# Fitting a nanobody to RADIALIS-like 4

A glutamate on a helix of the plant protein RADIALIS-like 4 stood out in the modelled binding site, its negative charge cradled by the backbone and side chains of a nanobody's CDR2 loop. That nanobody was the starting point for a series of script-chosen edits. Every structure and outcome described here came from computational prediction, and none was measured in the laboratory.

The target sequence, possibly a single domain of the protein: MASSSMSTSSWTAREDKQFEMALAKFDKDTPDRWQKIARAVGGKSTEEVKRHYELLLRDVNDIESGRYPQPRYRNTN

The starting nanobody: QVQLVESGGGLVQVGGSLRLSCVVSGSSFRLHFVGWYRQAPGKRREMVADITLRGYTDYAGSVKGRFTISRDNAKKTSYLQMNNVKPEDTGVYYCRLSLLGDYWGQGTQVTVSS

A model of the two together, with the target as the first chain:
Amino acid sequence: MASSSMSTSSWTAREDKQFEMALAKFDKDTPDRWQKIARAVGGKSTEEVKRHYELLLRDVNDIESGRYPQPRYRNTN
Amino acid sequence: QVQLVESGGGLVQVGGSLRLSCVVSGSSFRLHFVGWYRQAPGKRREMVADITLRGYTDYAGSVKGRFTISRDNAKKTSYLQMNNVKPEDTGVYYCRLSLLGDYWGQGTQVTVSS
Repeated sequence: MASSSMSTSSWTAREDKQFEMALAKFDKDTPDRWQKIARAVGGKSTEEVKRHYELLLRDVNDIESGRYPQPRYRNTN
Repeated sequence: QVQLVESGGGLVQVGGSLRLSCVVSGSSFRLHFVGWYRQAPGKRREMVADITLRGYTDYAGSVKGRFTISRDNAKKTSYLQMNNVKPEDTGVYYCRLSLLGDYWGQGTQVTVSS
């Protein structure tokens, strides 16, 4: 038995677009960086955007290192 | 080692067009954000345009509608198309790779003349 609760659709295409644009714009490691990014995305907490960033970097680093990547960043929506 | 080489700068008349190129070696180009920045004499370096991994773009207000950033991942190249140039567009233009590392080119001069 499979249920709809096993879906990984937690980020929409619009949210991912806003995330990437905000990440490129707010590129300095200031205390308010993640608050600015979360505000730009809308509907995500600072913790959620930090986690999304960690998944992105993990995927990028896996690809650069030649590992067999599991696309964690792209699994949302 | 990562190297970024800008080209296509030069003299251009007001209202004219110019296309800058940034060719990258030593990296998996597609895994970086790309930015174009400029610096006029006596001024701070400022963002002009950037483009993300998925190709989403953003622009400084002063160049919106006139400049277009693009990337060709197969050629490891970013382009900045500059249309309807103005005297305030004069400066040294730098490309930048970010997200994984932070790398800058040496710059190419753009001079807008009347």

Residues are numbered sequentially along each chain, with no antibody numbering scheme. The glutamate was the target's Glu20, and it met the binder's Thr52, Leu53, Arg54 and Tyr56. In the binder's CDR1, Phe33 rested on target Leu23 and Ala24, while Ser28 and Leu31 reached toward target Glu64. In CDR3, Arg96 paired with target Asp27, and Leu99 and Leu100 lay along the target helix carrying Leu56, Leu57 and Val60.

Each mutant was made from the best design at that point, called the parent sequence, and was compared with it.

## 1. F33D + L99F

The mutant F33D + L99F came out behind in the prediction. In the parent sequence, the binder's Phe33 covered target Leu23 and Ala24, and its Leu99 nestled against target Leu56 and Leu57. The mutant could not be placed reliably on the target. A charged aspartate may have been a poor match for the first nonpolar patch, or a phenyl ring too bulky for the second, but the pair did not separate these possibilities.

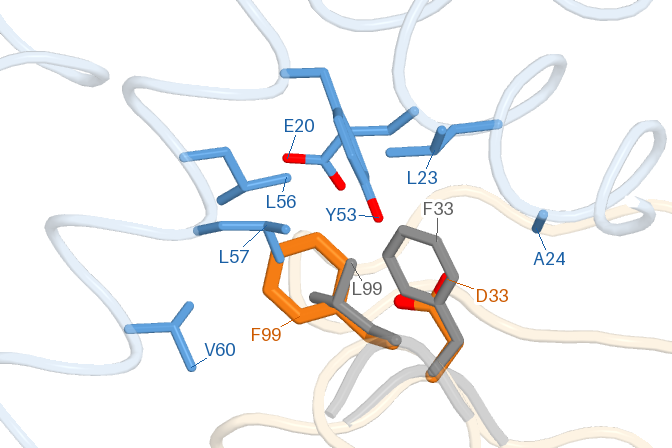
F33D + L99F laid onto the parent's pose, with old side chains in gray, new ones in orange, and target residues including Leu23, Ala24, Leu56 and Leu57 in blue. Only one of the repeated predictions is pictured each time, with dashes for its possible hydrogen bonds; the text goes by what most predictions agree on, which may be fewer bonds.

## 2. R54Y + Y56M

Predicted affinity was lower with R54Y + Y56M. Binder Arg54 had formed a salt bridge and a backbone hydrogen bond with target Glu20, while binder Tyr56 lay across target Lys17, Glu20 and Met21. The edits removed both a complementary charge and a flat packing surface, and no dependable binding mode emerged. Either loss could have been responsible.

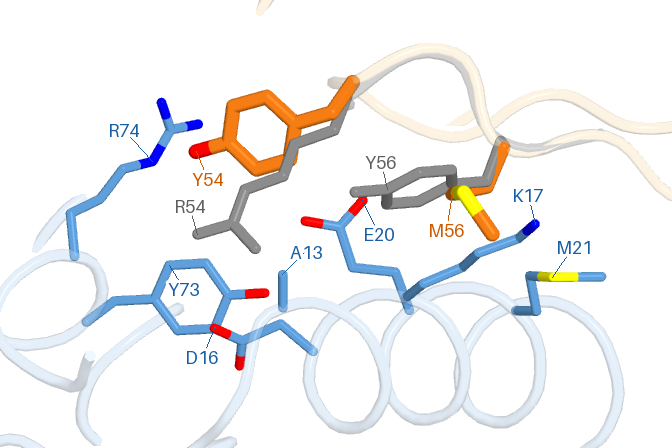
R54Y + Y56M superimposed on the parent's pose, beside target Asp16, Lys17, Glu20 and Met21.

## 3. S28T

S28T left predicted binding essentially unchanged. The binder's Ser28 had made a hydrogen bond to target Glu64, whereas threonine only grazed that residue, despite also carrying a hydroxyl. This suggested that the bond contributed little in the starting design. The edit was not carried forward.

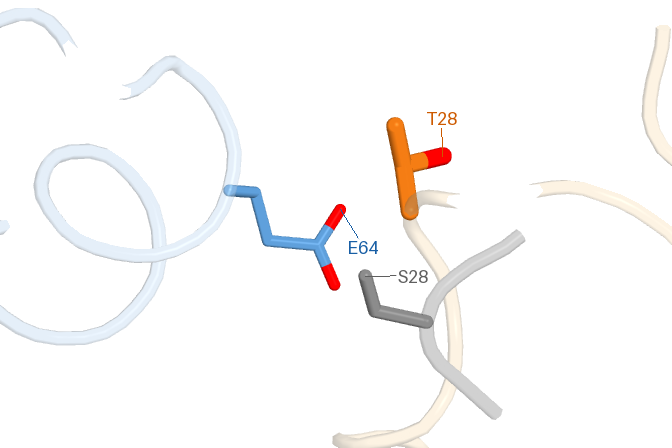
S28T shown next to target Glu64.

## 4. F33T

F33T was predicted to diminish binding. Phenylalanine had offered a broad nonpolar face to the target's Leu23 and Ala24, and with threonine the complex became uncertain. A short, partly polar side chain probably could not cover the same patch. As a single edit, this showed that binder position 33 mattered to the prediction in its own right.

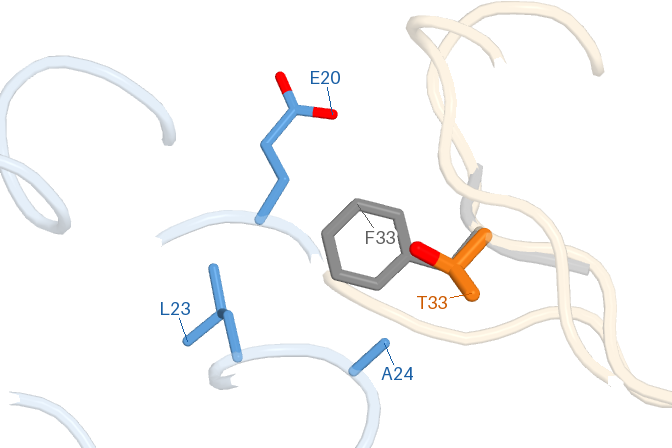
F33T overlaid on the parent's pose, with target Glu20, Leu23 and Ala24.

## 5. L53F + Y56I

With L53F + Y56I, predicted binding was weaker. Binder Leu53 had bonded to target Glu20 through its backbone, which phenylalanine could in principle also do, provided the loop kept its shape. At binder position 56, branched isoleucine replaced the ring that had spanned target Lys17, Glu20 and Met21. The mutant's placement was too doubtful to show whether a disturbed loop or poorer packing was the cause.

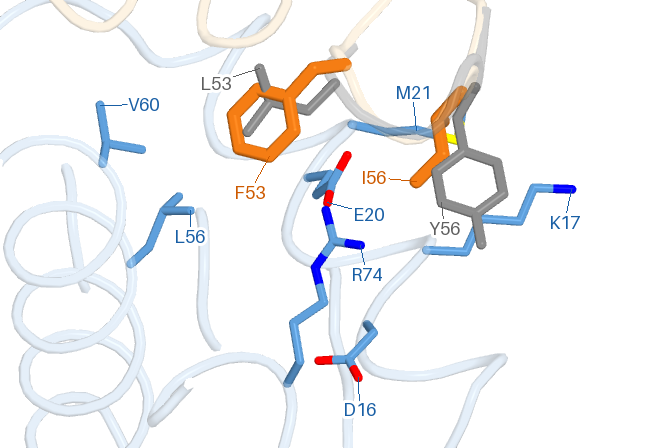
L53F + Y56I mapped onto the parent's pose, among target Lys17, Glu20, Met21, Leu56 and Val60.

## 6. R54I

The single edit R54I reduced predicted binding. The binder's arginine had both leaned on target Glu20 and paired with its charge, and the mutant yielded no trustworthy arrangement. Isoleucine is shorter and cannot form a salt bridge. Together with mutant 2, this was consistent with a preference for a long, positively charged side chain beside the glutamate.

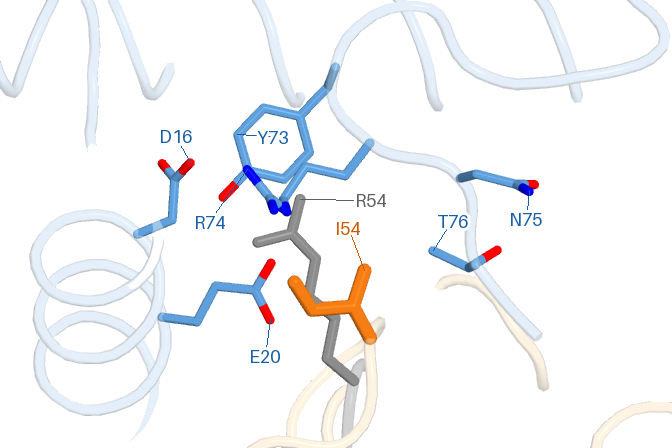
R54I with target Asp16, Glu20, Tyr73 and Arg74.

## 7. R30P + Y56D

R30P + Y56D had lower predicted affinity than the parent sequence. Binder Arg30 had only brushed target Ile63, so there was little direct contact to lose, although proline could have altered the CDR1 backbone. Aspartate at binder position 56 removed the ring and would have put a negative charge near target Glu20. With no reliable model of the bound mutant, both explanations stayed open.

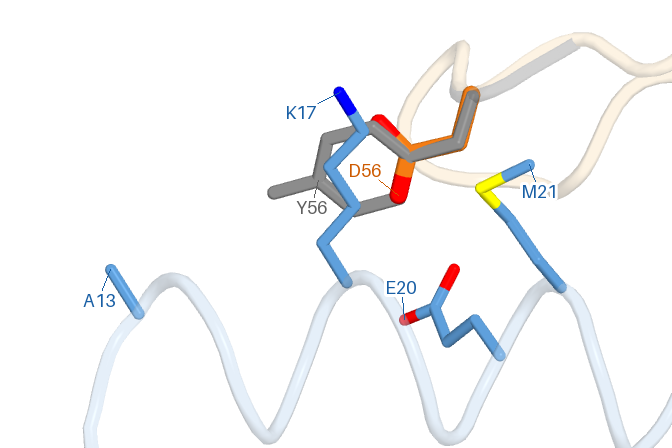
Y56D laid onto the parent's pose, near target Ala13, Lys17, Glu20 and Met21.

## 8. Y56K

Y56K also came out behind in the prediction. Lysine might seem a natural partner for target Glu20, but the binder's Tyr56 had also rested on target Met21 and the positively charged Lys17. The lysine's own contacts could not be established. This surface probably suited a flat ring better than a flexible, charged chain.

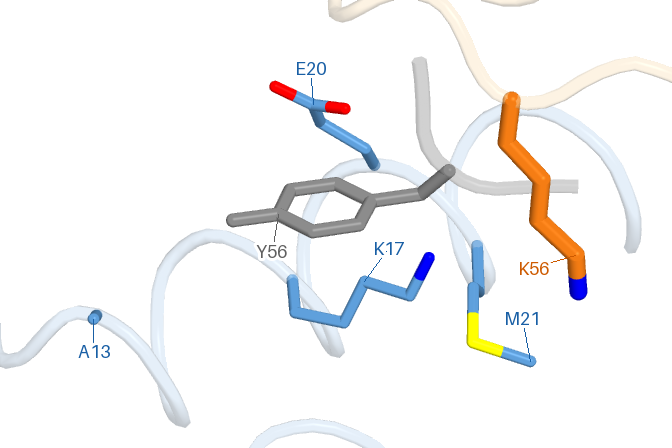
Y56K beside target Lys17, Glu20 and Met21.

## 9. L99V

Predicted binding was reduced by L99V. The binder's Leu99 had packed against target Leu56 and Leu57, and the valine mutant found no convincing fit. Valine is also hydrophobic, but it is a carbon smaller and branches closer to the backbone. The likely lesson was that this patch needed reach and shape as well as nonpolar character.

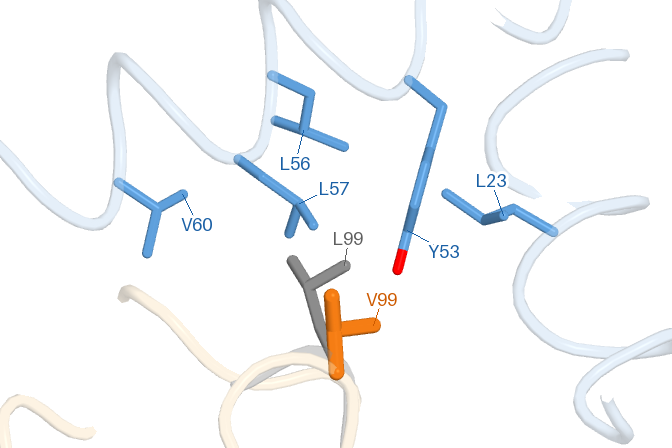
L99V superimposed on the parent's pose, with target Leu23, Tyr53, Leu56, Leu57 and Val60.

## 10. R30S + Y56F

R30S + Y56F came out ahead in the prediction and became the new parent sequence. Binder Phe56 kept the tyrosine's packing against target Lys17, Glu20 and Met21, so those contacts did not require the hydroxyl. Binder Ser30 made no lasting contact, where arginine had only skimmed target Ile63.

The contacts did not explain the gain. A less polar ring may have helped, as may a smaller residue in CDR1, but neither edit was tested alone.

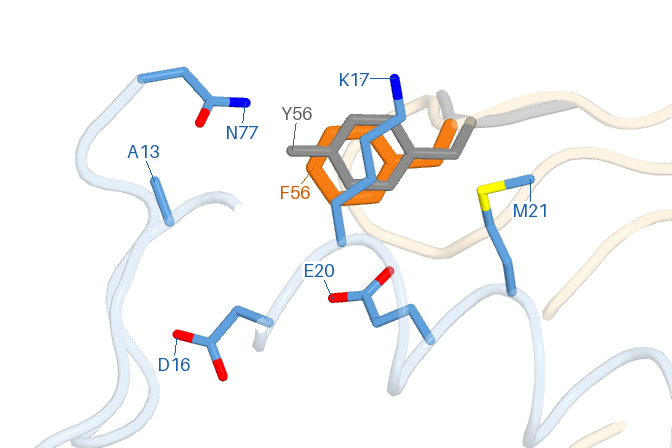
Y56F among target Asp16, Lys17, Glu20 and Met21.

## 11. R96V

Predicted affinity was far lower after R96V. The binder's Arg96 had formed a salt bridge with Asp27 in a loop of the target. Valine has neither the charge nor the length to replace it, and the nanobody no longer had a well-defined position. The size of the drop suggested that this charge pair was an anchor, although the edit could also have affected the shape of CDR3.

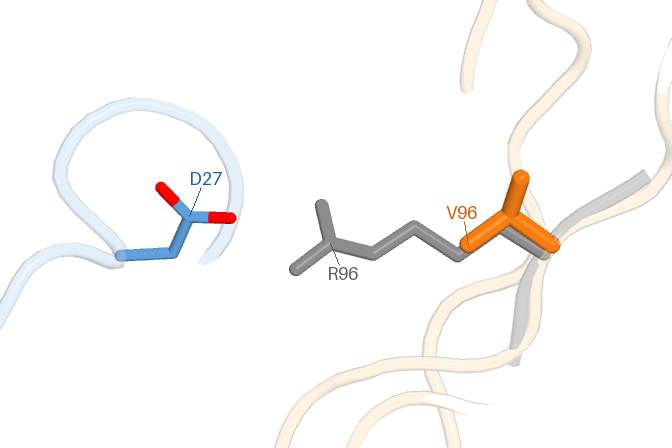
R96V overlaid on the parent's pose, opposite target Asp27.

## 12. T52M + L53K

T52M + L53K was predicted to diminish binding sharply. Both binder residues had hydrogen-bonded to target Glu20, with Thr52 also packing against it and Leu53 contributing its backbone. Methionine lacks threonine's hydroxyl and needs more room, so it may have disrupted the close fit around the glutamate. The lysine could also have been at fault, and the modelled complex was too uncertain to tell.

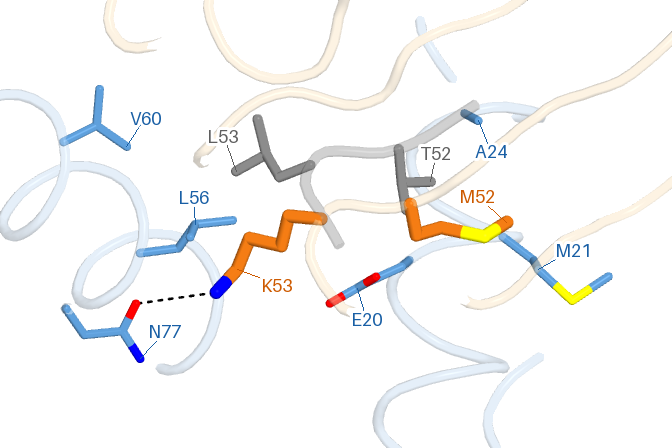
T52M + L53K with target Glu20, Met21, Ala24, Leu56 and Val60.

## 13. F56K

With F56K, predicted binding was much weaker. The binder gave up the ring that had lain over target Lys17, Glu20 and Met21, and no credible docking took its place. Lysine had now fallen behind both tyrosine and phenylalanine as a single edit, strengthening the inference that aromatic packing suited this position.

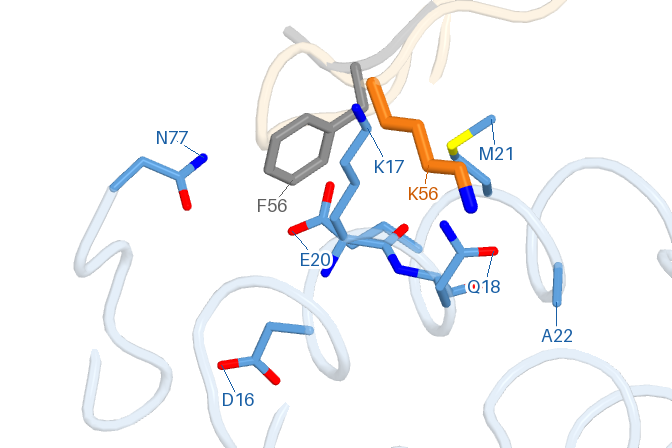
F56K mapped onto the parent's pose, near target Lys17, Gln18, Glu20 and Met21.

## 14. T52Y + R54Y

The mutant T52Y + R54Y had reduced predicted binding. In the current parent sequence, binder Arg54 formed salt bridges with target Asp16 and Glu20, rested against target Tyr73 and hydrogen-bonded to the backbone of target Arg74. Its own backbone and binder Thr52 still bonded to Glu20. The tyrosines, whose positions could not be pinned down, removed the charge and may have crowded the loop. Their separate effects remained unknown.

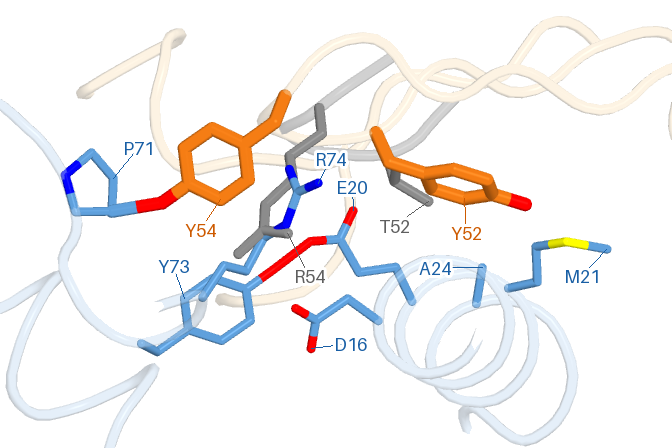
T52Y + R54Y alongside target Asp16, Glu20, Met21, Tyr73 and Arg74.

## 15. D58N

D58N was predicted to boost binding and was carried into the parent sequence. Binder Asp58 had simply rested against target Met21. Asparagine kept that contact and added a hydrogen bond to the methionine's backbone. The two side chains are nearly the same size, but an amide can donate a hydrogen bond and a charged carboxylate cannot, which plausibly explained the gain. The improvement came even though binder Arg54 lost its salt bridge to target Asp16.

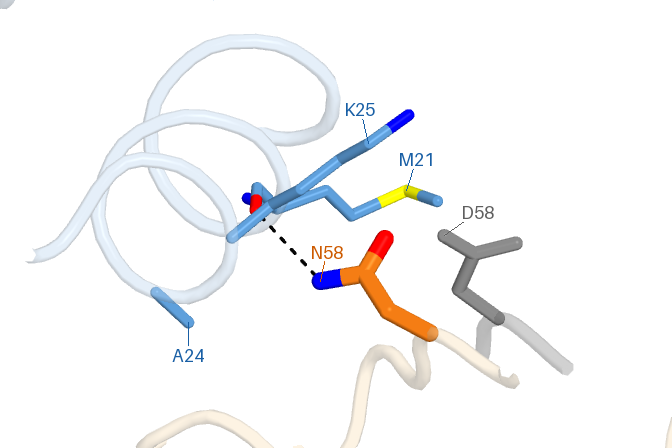
D58N next to target Met21, Ala24 and Lys25.

## 16. L31S

Predicted binding was stronger with L31S, and the edit was kept. Binder Leu31 had packed against target Val60 and Glu64. Serine still touched Val60 and now hydrogen-bonded to Glu64, while binder Ser28 gained a backbone hydrogen bond to the same glutamate. A small polar residue probably let CDR1 fit that acidic side chain better.

Elsewhere, binder Arg54 came to rest against target Arg74. This brought like charges close together, so not every new contact was necessarily favorable.

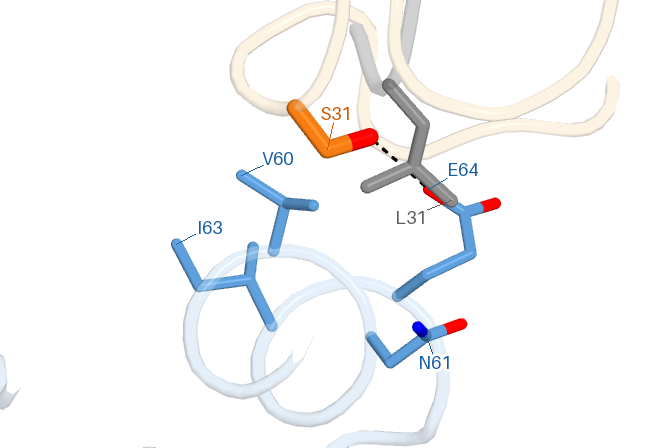
L31S with target Val60, Asn61, Ile63 and Glu64.

## The resulting nanobody

Mutant 16 was the best design overall, carrying R30S + L31S + Y56F + D58N. Its predicted affinity was far higher than that of the starting nanobody, and its interface was modelled with confidence.

The final sequence: QVQLVESGGGLVQVGGSLRLSCVVSGSSFSSHFVGWYRQAPGKRREMVADITLRGFTNYAGSVKGRFTISRDNAKKTSYLQMNNVKPEDTGVYYCRLSLLGDYWGQGTQVTVSS

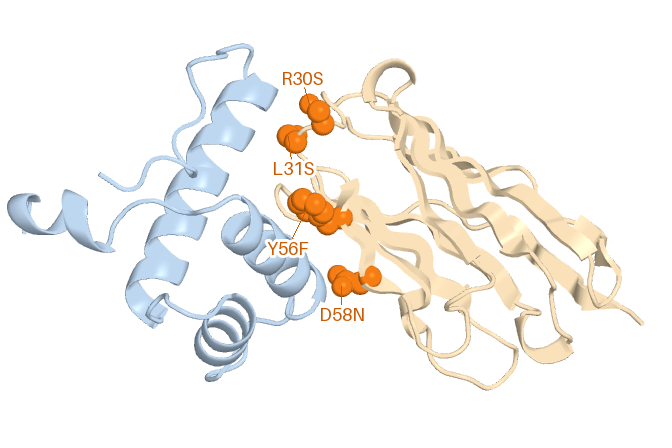
The whole final complex, with the target in pale blue, the binder in pale orange, and the side chains changed by R30S + L31S + Y56F + D58N as orange spheres.

## What this target wants from a binder

The predictions favored a suitable partner for each of the target's Glu20, Asp27 and Glu64. For Glu20, that meant the binder's Thr52, the CDR2 backbone and the positive charge of Arg54. For Asp27 it meant binder Arg96, whose replacement was among the costliest edits. For Glu64 it meant small hydrogen-bonding residues at binder positions 28 and 31, although threonine did about as well as serine at 28 in the starting design.

Between those charges, the predictions favored well-fitted nonpolar side chains. These were an aromatic ring at binder position 56 over target Lys17, Glu20 and Met21, phenylalanine at 33 over target Leu23 and Ala24, and leucine at 99 against target Leu56 and Leu57. A neutral amide at binder position 58 suited the backbone of target Met21. Binder Leu100 also packed at the interface but was never edited, and the value of Ser30 was never isolated.

The changes to avoid, according to the predictions, were swapping the binder's Arg54 or Arg96 for a hydrophobic residue, giving up the ring at 33 or 56, and shortening Leu99. Larger residues at 52 and 53 also looked unfavorable, though they were tried only in paired edits. The designs that came out ahead kept the salt bridges to Glu20 and Asp27 and the main packing contacts, and refined the polar residues around them.